# A nanobody against a DUF1905 domain-containing protein

Target sequence: MATPTGSHRFTAPILRQDYGMKQHYAPIPTDLANDYLAHGIRRIVVTMNGRDVRRAIQSSKDGDRFILLGIPLLREIRAGFGDMVEIIMRPDPEPDLVDLGEEFTAVLELDDEAAERFYAMTPGRQRSLALYVTSAKRTETRIARALELAEKIRTRTLYGDRKKEG

Starting nanobody (VHH): QVQLVESGGGLVQAGGTLKLSCAASGSISSFQLLAWYRQAPGKQRELVASIIKDGWKAYADSVKGRFTISKDNAENTLYLRMNSLKPEDTAVYYCKAVEQGSYSFDEYWGQGTQVTVSS

Co-folded model of the target and the binder:
Amino acid sequence: MATPTGSHRFTAPILRQDYGMKQHYAPIPTDLANDYLAHGIRRIVVTMNGRDVRRAIQSSKDGDRFILLGIPLLREIRAGFGDMVEIIMRPDPEPDLVDLGEEFTAVLELDDEAAERFYAMTPGRQRSLALYVTSAKRTETRIARALELAEKIRTRTLYGDRKKEG
Amino acid sequence: QVQLVESGGGLVQAGGTLKLSCAASGSISSFQLLAWYRQAPGKQRELVASIIKDGWKAYADSVKGRFTISKDNAENTLYLRMNSLKPEDTAVYYCKAVEQGSYSFDEYWGQGTQVTVSS
Repeated sequence: MATPTGSHRFTAPILRQDYGMKQHYAPIPTDLANDYLAHGIRRIVVTMNGRDVRRAIQSSKDGDRFILLGIPLLREIRAGFGDMVEIIMRPDPEPDLVDLGEEFTAVLELDDEAAERFYAMTPGRQRSLALYVTSAKRTETRIARALELAEKIRTRTLYGDRKKEG
Repeated sequence: QVQLVESGGGLVQAGGTLKLSCAASGSISSFQLLAWYRQAPGKQRELVASIIKDGWKAYADSVKGRFTISKDNAENTLYLRMNSLKPEDTAVYYCKAVEQGSYSFDEYWGQGTQVTVSS
């Protein structure tokens, strides 16, 4: 099994699933995804119609591998359910990097206690919180969400902050 | 190479029923995607219904509630039951399969079967 060190190109159908909030995905050929996973590479960079995005390799209960595709991405690449799309994938060189966006970055630069606690979180949790901020279309909304999160982080009042004891 | 052969098309009155079949030359249980598409004269080919390997089904809005996709792994056959047919369902219907390779997906199409719905 070769270490995945370069880009891999394939064409895949855009599919849709019903569970959770996740509606669209693209499958990854199983041997390709398993080569990545066997080398500890779960985070990848994918290019679709000239757009680069970062994704985690997901797995179904049946062992199928895929990446999730959000509606904004599908709109940007002008593709939808049932389309075949060319995918170029490669290992993410910075798998722990989290894109906070300008607003959340600025808010955390001004709140040392919130920043300290935020950066101590796992990359997965950091990503979830950042997505809450960056998914807002309007700058004012992104700022408000960033301030809200920073306060809740500092005061330990985020959902899931209590260690199940209360 | 996977070969797909559609059958069951024909002429039917509006409100009628047809059942399309797509026989595959090999096992269909492992295909990542099996789907029906259709193409009316002067229009682009459009997805009608799909079923993925784990059994999830999806339908175009225009056929929801009227069409049912299914497969029979033992017979290596994909089906489309079309009820309450309308003249706008008139098209050539194509079977599509996507087979997973080691590092790729391979797309296969049938030759199509004509469905004509008279008013």

The site on this Bacteroidota/Chlorobiota group protein was largely hydrophobic, with acidic edges. The binder's CDR3 covered target F10, A12, P13 and P27 to P29, and reached a helix carrying target D31, L32 and D35. CDR1, CDR2 and the framework lay around target L15 and F81, while binder K53 formed a salt bridge with target D64.

Numbering runs sequentially along each chain and follows no antibody scheme. All structures and outcomes here are computed predictions, untested by experiment. Each mutant was built on the incumbent, the best design so far, and compared with it.

## The CDR loops across the site

When L33M and Y103F were modeled together, the complex was greatly destabilized. Binder L33 had rested on target L15, and binder Y103 had lain along target D31, L32 and D35, hydrogen bonding to D35. Phenylalanine lacks the hydroxyl for that bond, a plausible cost, but the mutant could not be placed reliably and either substitution may have been responsible.

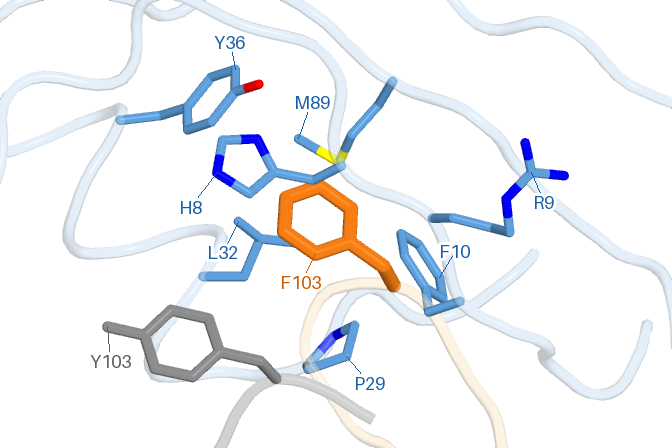
Y103F laid onto the earlier pose near target F10, P29, L32 and Y36, with the old side chain gray, the new one orange and target residues blue. Dashes in these pictures mark polar contacts in a single prediction; a bond that most other predictions lack is treated as absent in the text.

The predicted effect of D54E on binding was about neutral, and the incumbent stayed. Binder D54 had only grazed target D62, whereas the longer glutamate came near target D64. Approaching a like charge carried no evident penalty, but offered nothing either.

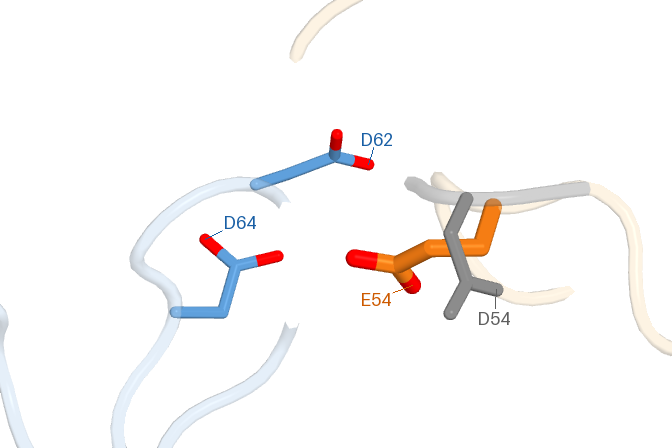
D54E beside target D62 and D64.

Next came S102R with F105L, giving a far looser predicted binder than the incumbent. Binder S102 had nestled against target D31, with hydrogen bonding that included a link between the backbones. Binder F105 had sat among target F10, A12, P27, I28 and P29. No dependable pose emerged. Arginine may be too large for the serine's place, and leucine too small for the ring's.

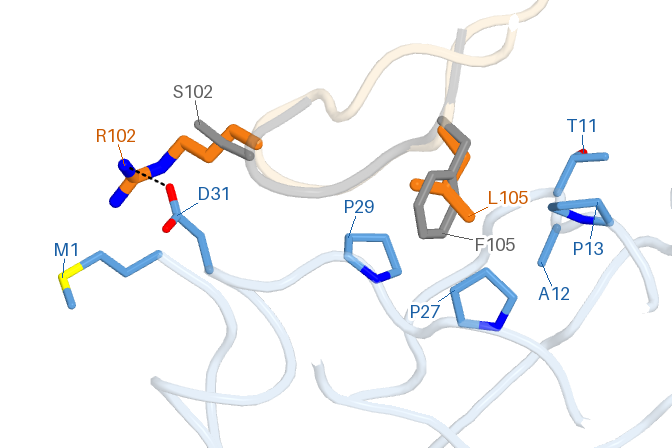
S102R and F105L with target A12, P13, P27, P29 and D31.

Once Q32V and I52W were in the sequence, predicted affinity was much lower. Binder Q32 had leaned on target P27, and binder I52 on target L15. Valine shortens the reach and tryptophan adds considerable bulk, but with the mutant's position uncertain, poor fit is only a guess.

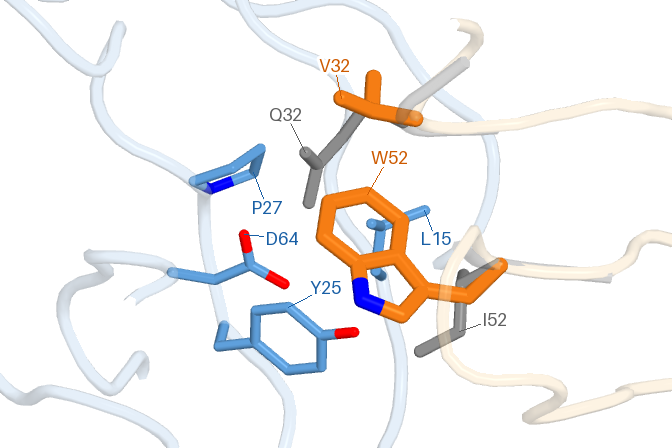
Q32V and I52W with target L15, Y25, P27 and D64.

The computed verdict on V98R with S102V was sharply reduced binding. Binder V98 had contacted target P13, a nonpolar neighbor ill suited to arginine's charge. Valine at 102 removed the hydroxyl beside target D31. Either could explain why the model found no convincing way to dock this mutant.

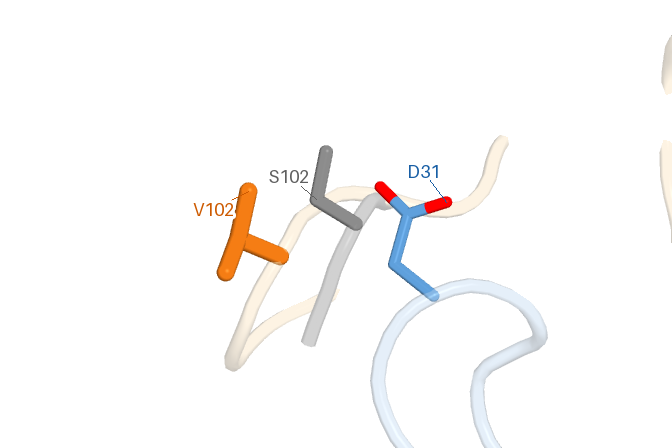
S102V beside target D31.

Modeling Y103H with F105L strongly destabilized the complex. The pair shrank both binder Y103, on the target helix, and binder F105, on the patch around target F10. No reliable placement remained, perhaps because too much hydrophobic surface was lost. The starting design was still the incumbent.

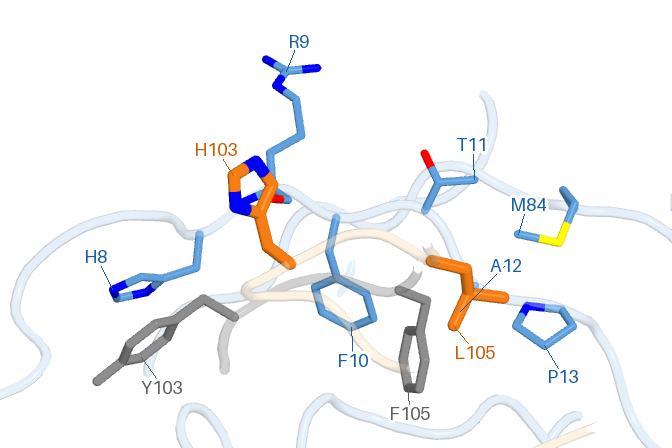
Y103H and F105L laid onto the earlier pose near target F10, A12, P13 and M84.

## The CDR2 rim and the CDR3 tip

The effect of D54N with W56S on predicted binding was an improvement, and this mutant became the incumbent. Binder N54 skimmed target D62 as the aspartate had. Binder W56 had lain against target Y19, while serine found no consistent partner in this model. The contacts do not explain the gain. Shedding a negative charge near an acidic edge may have helped, as may removing a bulky ring, but neither was tried alone.

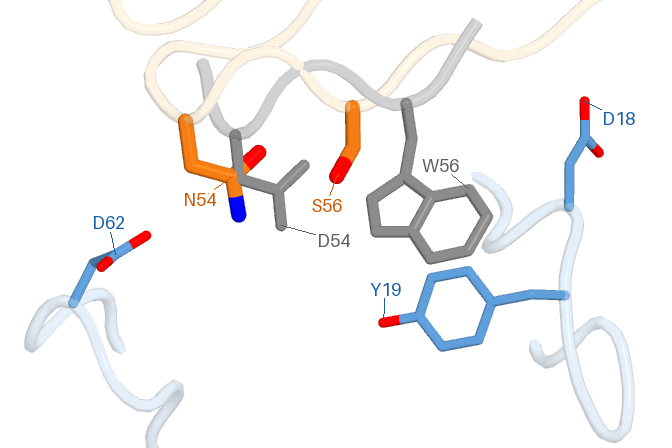
D54N and W56S near target D18, Y19 and D62.

Next came K57T with G101L, giving a tighter predicted binder that took over as incumbent. Before and after, binder position 57 only brushed target D18, and position 101 target P29. Elsewhere, binder K96 regained the packing against target M84 seen at the start. That suggests an indirect effect on how the loops sat, though it cannot be assigned to either substitution.

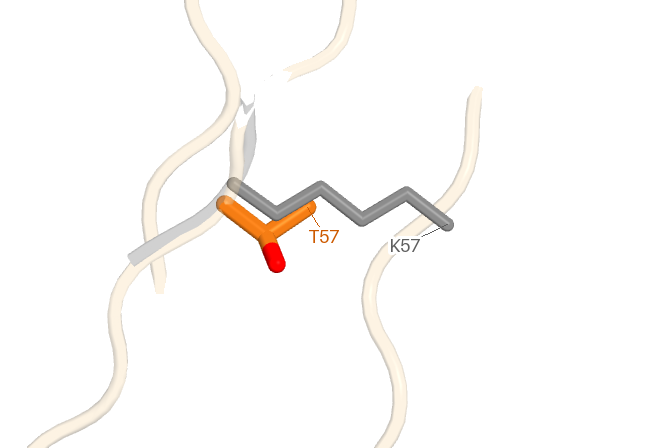
K57T, with no target residue near enough to be drawn.

With S102T and S104I in place, expected affinity was lower, and the pair was dropped. In the incumbent, binder S102 bonded backbone to backbone with target D31 and L32 and also hydrogen bonded to D31. Threonine kept only the packing against D31. Binder I104 stayed marginal, like the serine before it, and binder K96 lost target M84. Since threonine retains a hydroxyl, the trouble may have been that branched side chains disturbed the loop's fit.

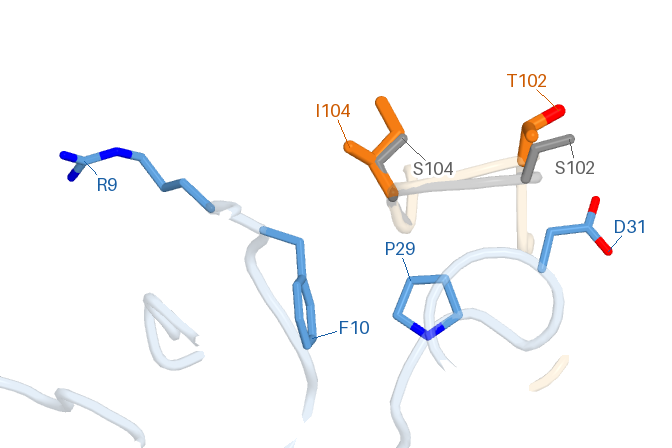
S102T and S104I with target R9, F10, P29 and D31.

## The hydrophobic patches and their polar borders

The verdict on Y59F with F105L was much weaker predicted binding. Binder Y59 had made backbone hydrogen bonds to target R16 and D18, whereas F59 scarcely reached R16. Binder L105 kept target F10, A12, P27 and P29 but lost I28.

Other contacts shifted too. Binder L33 left target P13, binder L47 left target G82, and the hydrogen bond from binder Q100 moved from the backbone of target T30 to that of I28. Recovering the salt bridge from binder K53 to target D64 did not compensate. Every mutant carrying F105L fared badly, which casts suspicion on it, although it always had a companion.

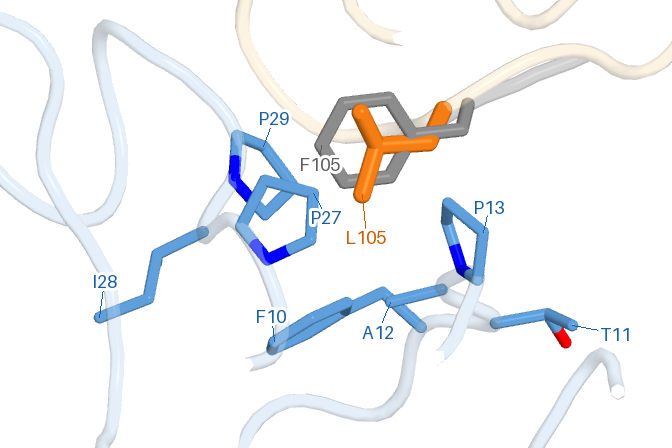
F105L among target F10, A12, P27, I28 and P29.

When A58K was modeled, the complex was stabilized, making this the new incumbent. Binder A58 had touched target D18 and F81. Lysine kept F81 but came close to target R16, a like charge. Meanwhile binder L33 and S50 gained packing against target F81, and binder K53 recovered its salt bridge with target D64. In exchange, binder L33 lost target P13, and binder Y37 and L47 lost target G82. The credit belongs to this lone substitution, probably because the interface resettled around target F81, since the pairing with R16 looked unfavorable.

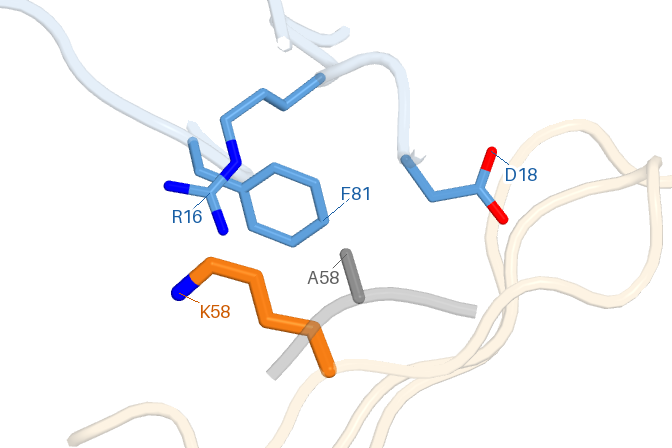
A58K with target R16, D18 and F81.

Judged against the incumbent, Q100M had a roughly neutral effect on predicted binding and was not kept. Binder Q100 had hydrogen bonded to target T30. Methionine instead lay against target P29 and T30, while binder Q32 lost target P27. Nonpolar packing apparently made up for what was given away.

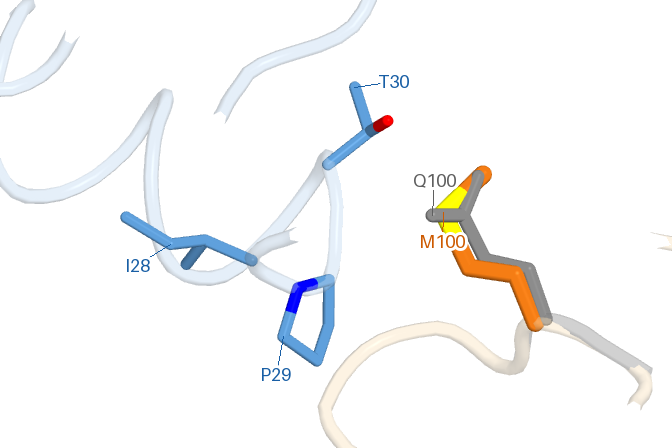
Q100M beside target I28, P29 and T30.

Pairing Q32E with Q100M gave a binder predicted to be about as tight as the incumbent, which stayed. Binder M100 again covered target P29 and T30. Binder E32 only grazed target L15 and P27, where glutamine had sat against P27. As Q100M alone was also neutral, that contact seemed to matter little.

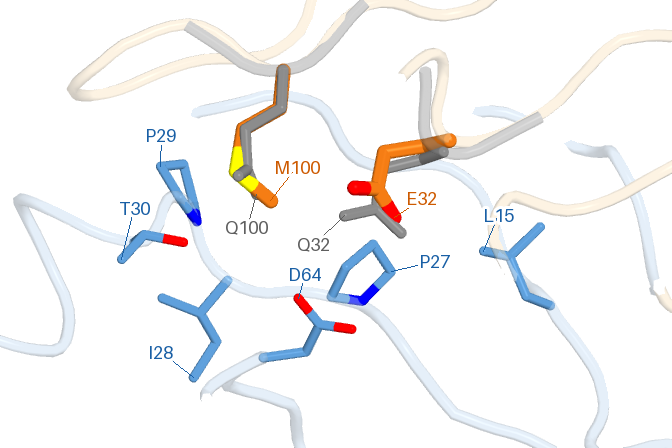
Q32E and Q100M with target L15, P27, P29 and T30.

Once I52R and V98L were introduced, computed affinity fell steeply. In the incumbent, binder I52 rested on target F81, and binder V98 on target P13 and M84. The mutant had no trustworthy pose. Both positions had also fared badly with other large replacements, suggesting limited room, though always in double mutants.

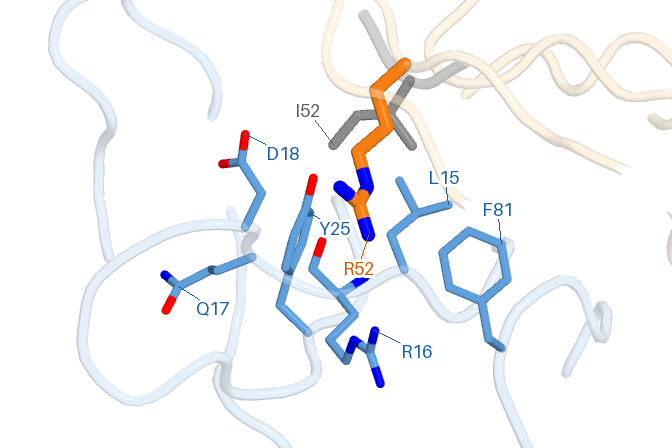
I52R laid onto the earlier pose near target L15, R16, D18, Y25 and F81.

The modeled verdict on S50T with F105Y was greatly reduced binding. Binder S50 had contacted target F81, but threonine held no steady contact. Binder L33 also lost target F81, and binder S56 lost the contact it had by then acquired with target D18. Binder Y105 kept all the phenylalanine's partners and added target T11, while binder Q100 gained target P29. The losses thus clustered near position 50, although a cost for putting a hydroxyl into a hydrophobic patch cannot be excluded.

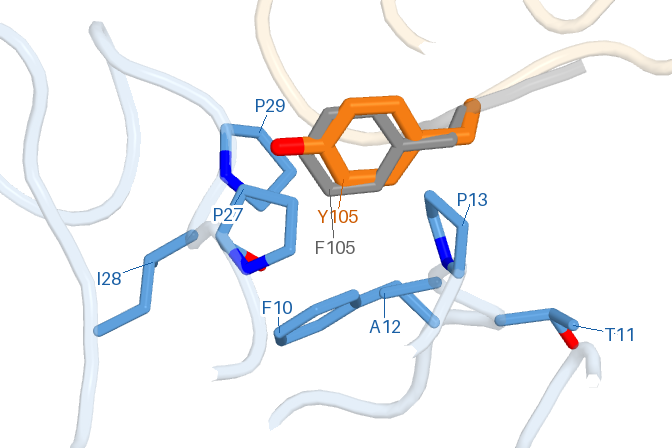
F105Y among target F10, T11, A12, P13 and P27 to P29.

## The whole interface

The best design carried D54N, W56S, K57T, A58K and G101L. It was predicted to bind far better than the start, with a confidently modeled interface.

Final sequence: QVQLVESGGGLVQAGGTLKLSCAASGSISSFQLLAWYRQAPGKQRELVASIIKNGSTKYADSVKGRFTISKDNAENTLYLRMNSLKPEDTAVYYCKAVEQLSYSFDEYWGQGTQVTVSS

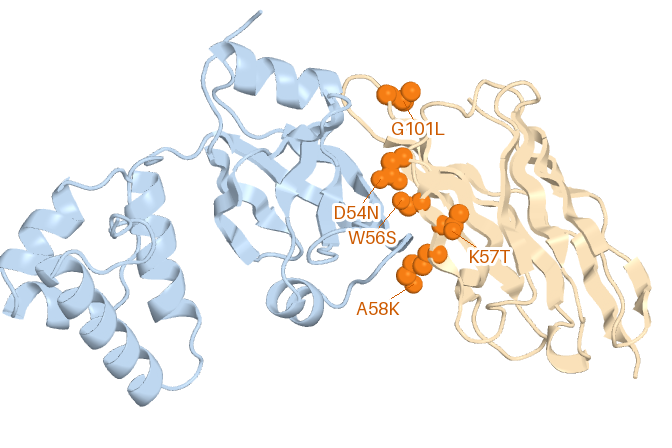
The final complex, with the target pale blue, the binder pale orange and side chains that differ from the start as orange spheres.

The predictions favored keeping the binder's CDR3 core: phenylalanine at 105 on the patch around target F10 and P27, tyrosine at 103 reaching target D35, and serine at 102 hydrogen bonding at target D31. They also favored compact nonpolar side chains at binder V98, over target P13 and M84, and at binder L33, L47 and I52, which joined the small S50 around target F81. Binder K53 supplied a positive partner for target D64.

The predicted gains came at the binder's rim, from lysine at 58 and from the pairs N54 with S56 and T57 with L101. Binder position 100 tolerated methionine, with or without glutamate at 32. The models argued against bulky or charged replacements at binder 52 and 98, larger side chains at 102, and changes to the rings at 103 and 105, with the caution that all of this evidence came from paired substitutions.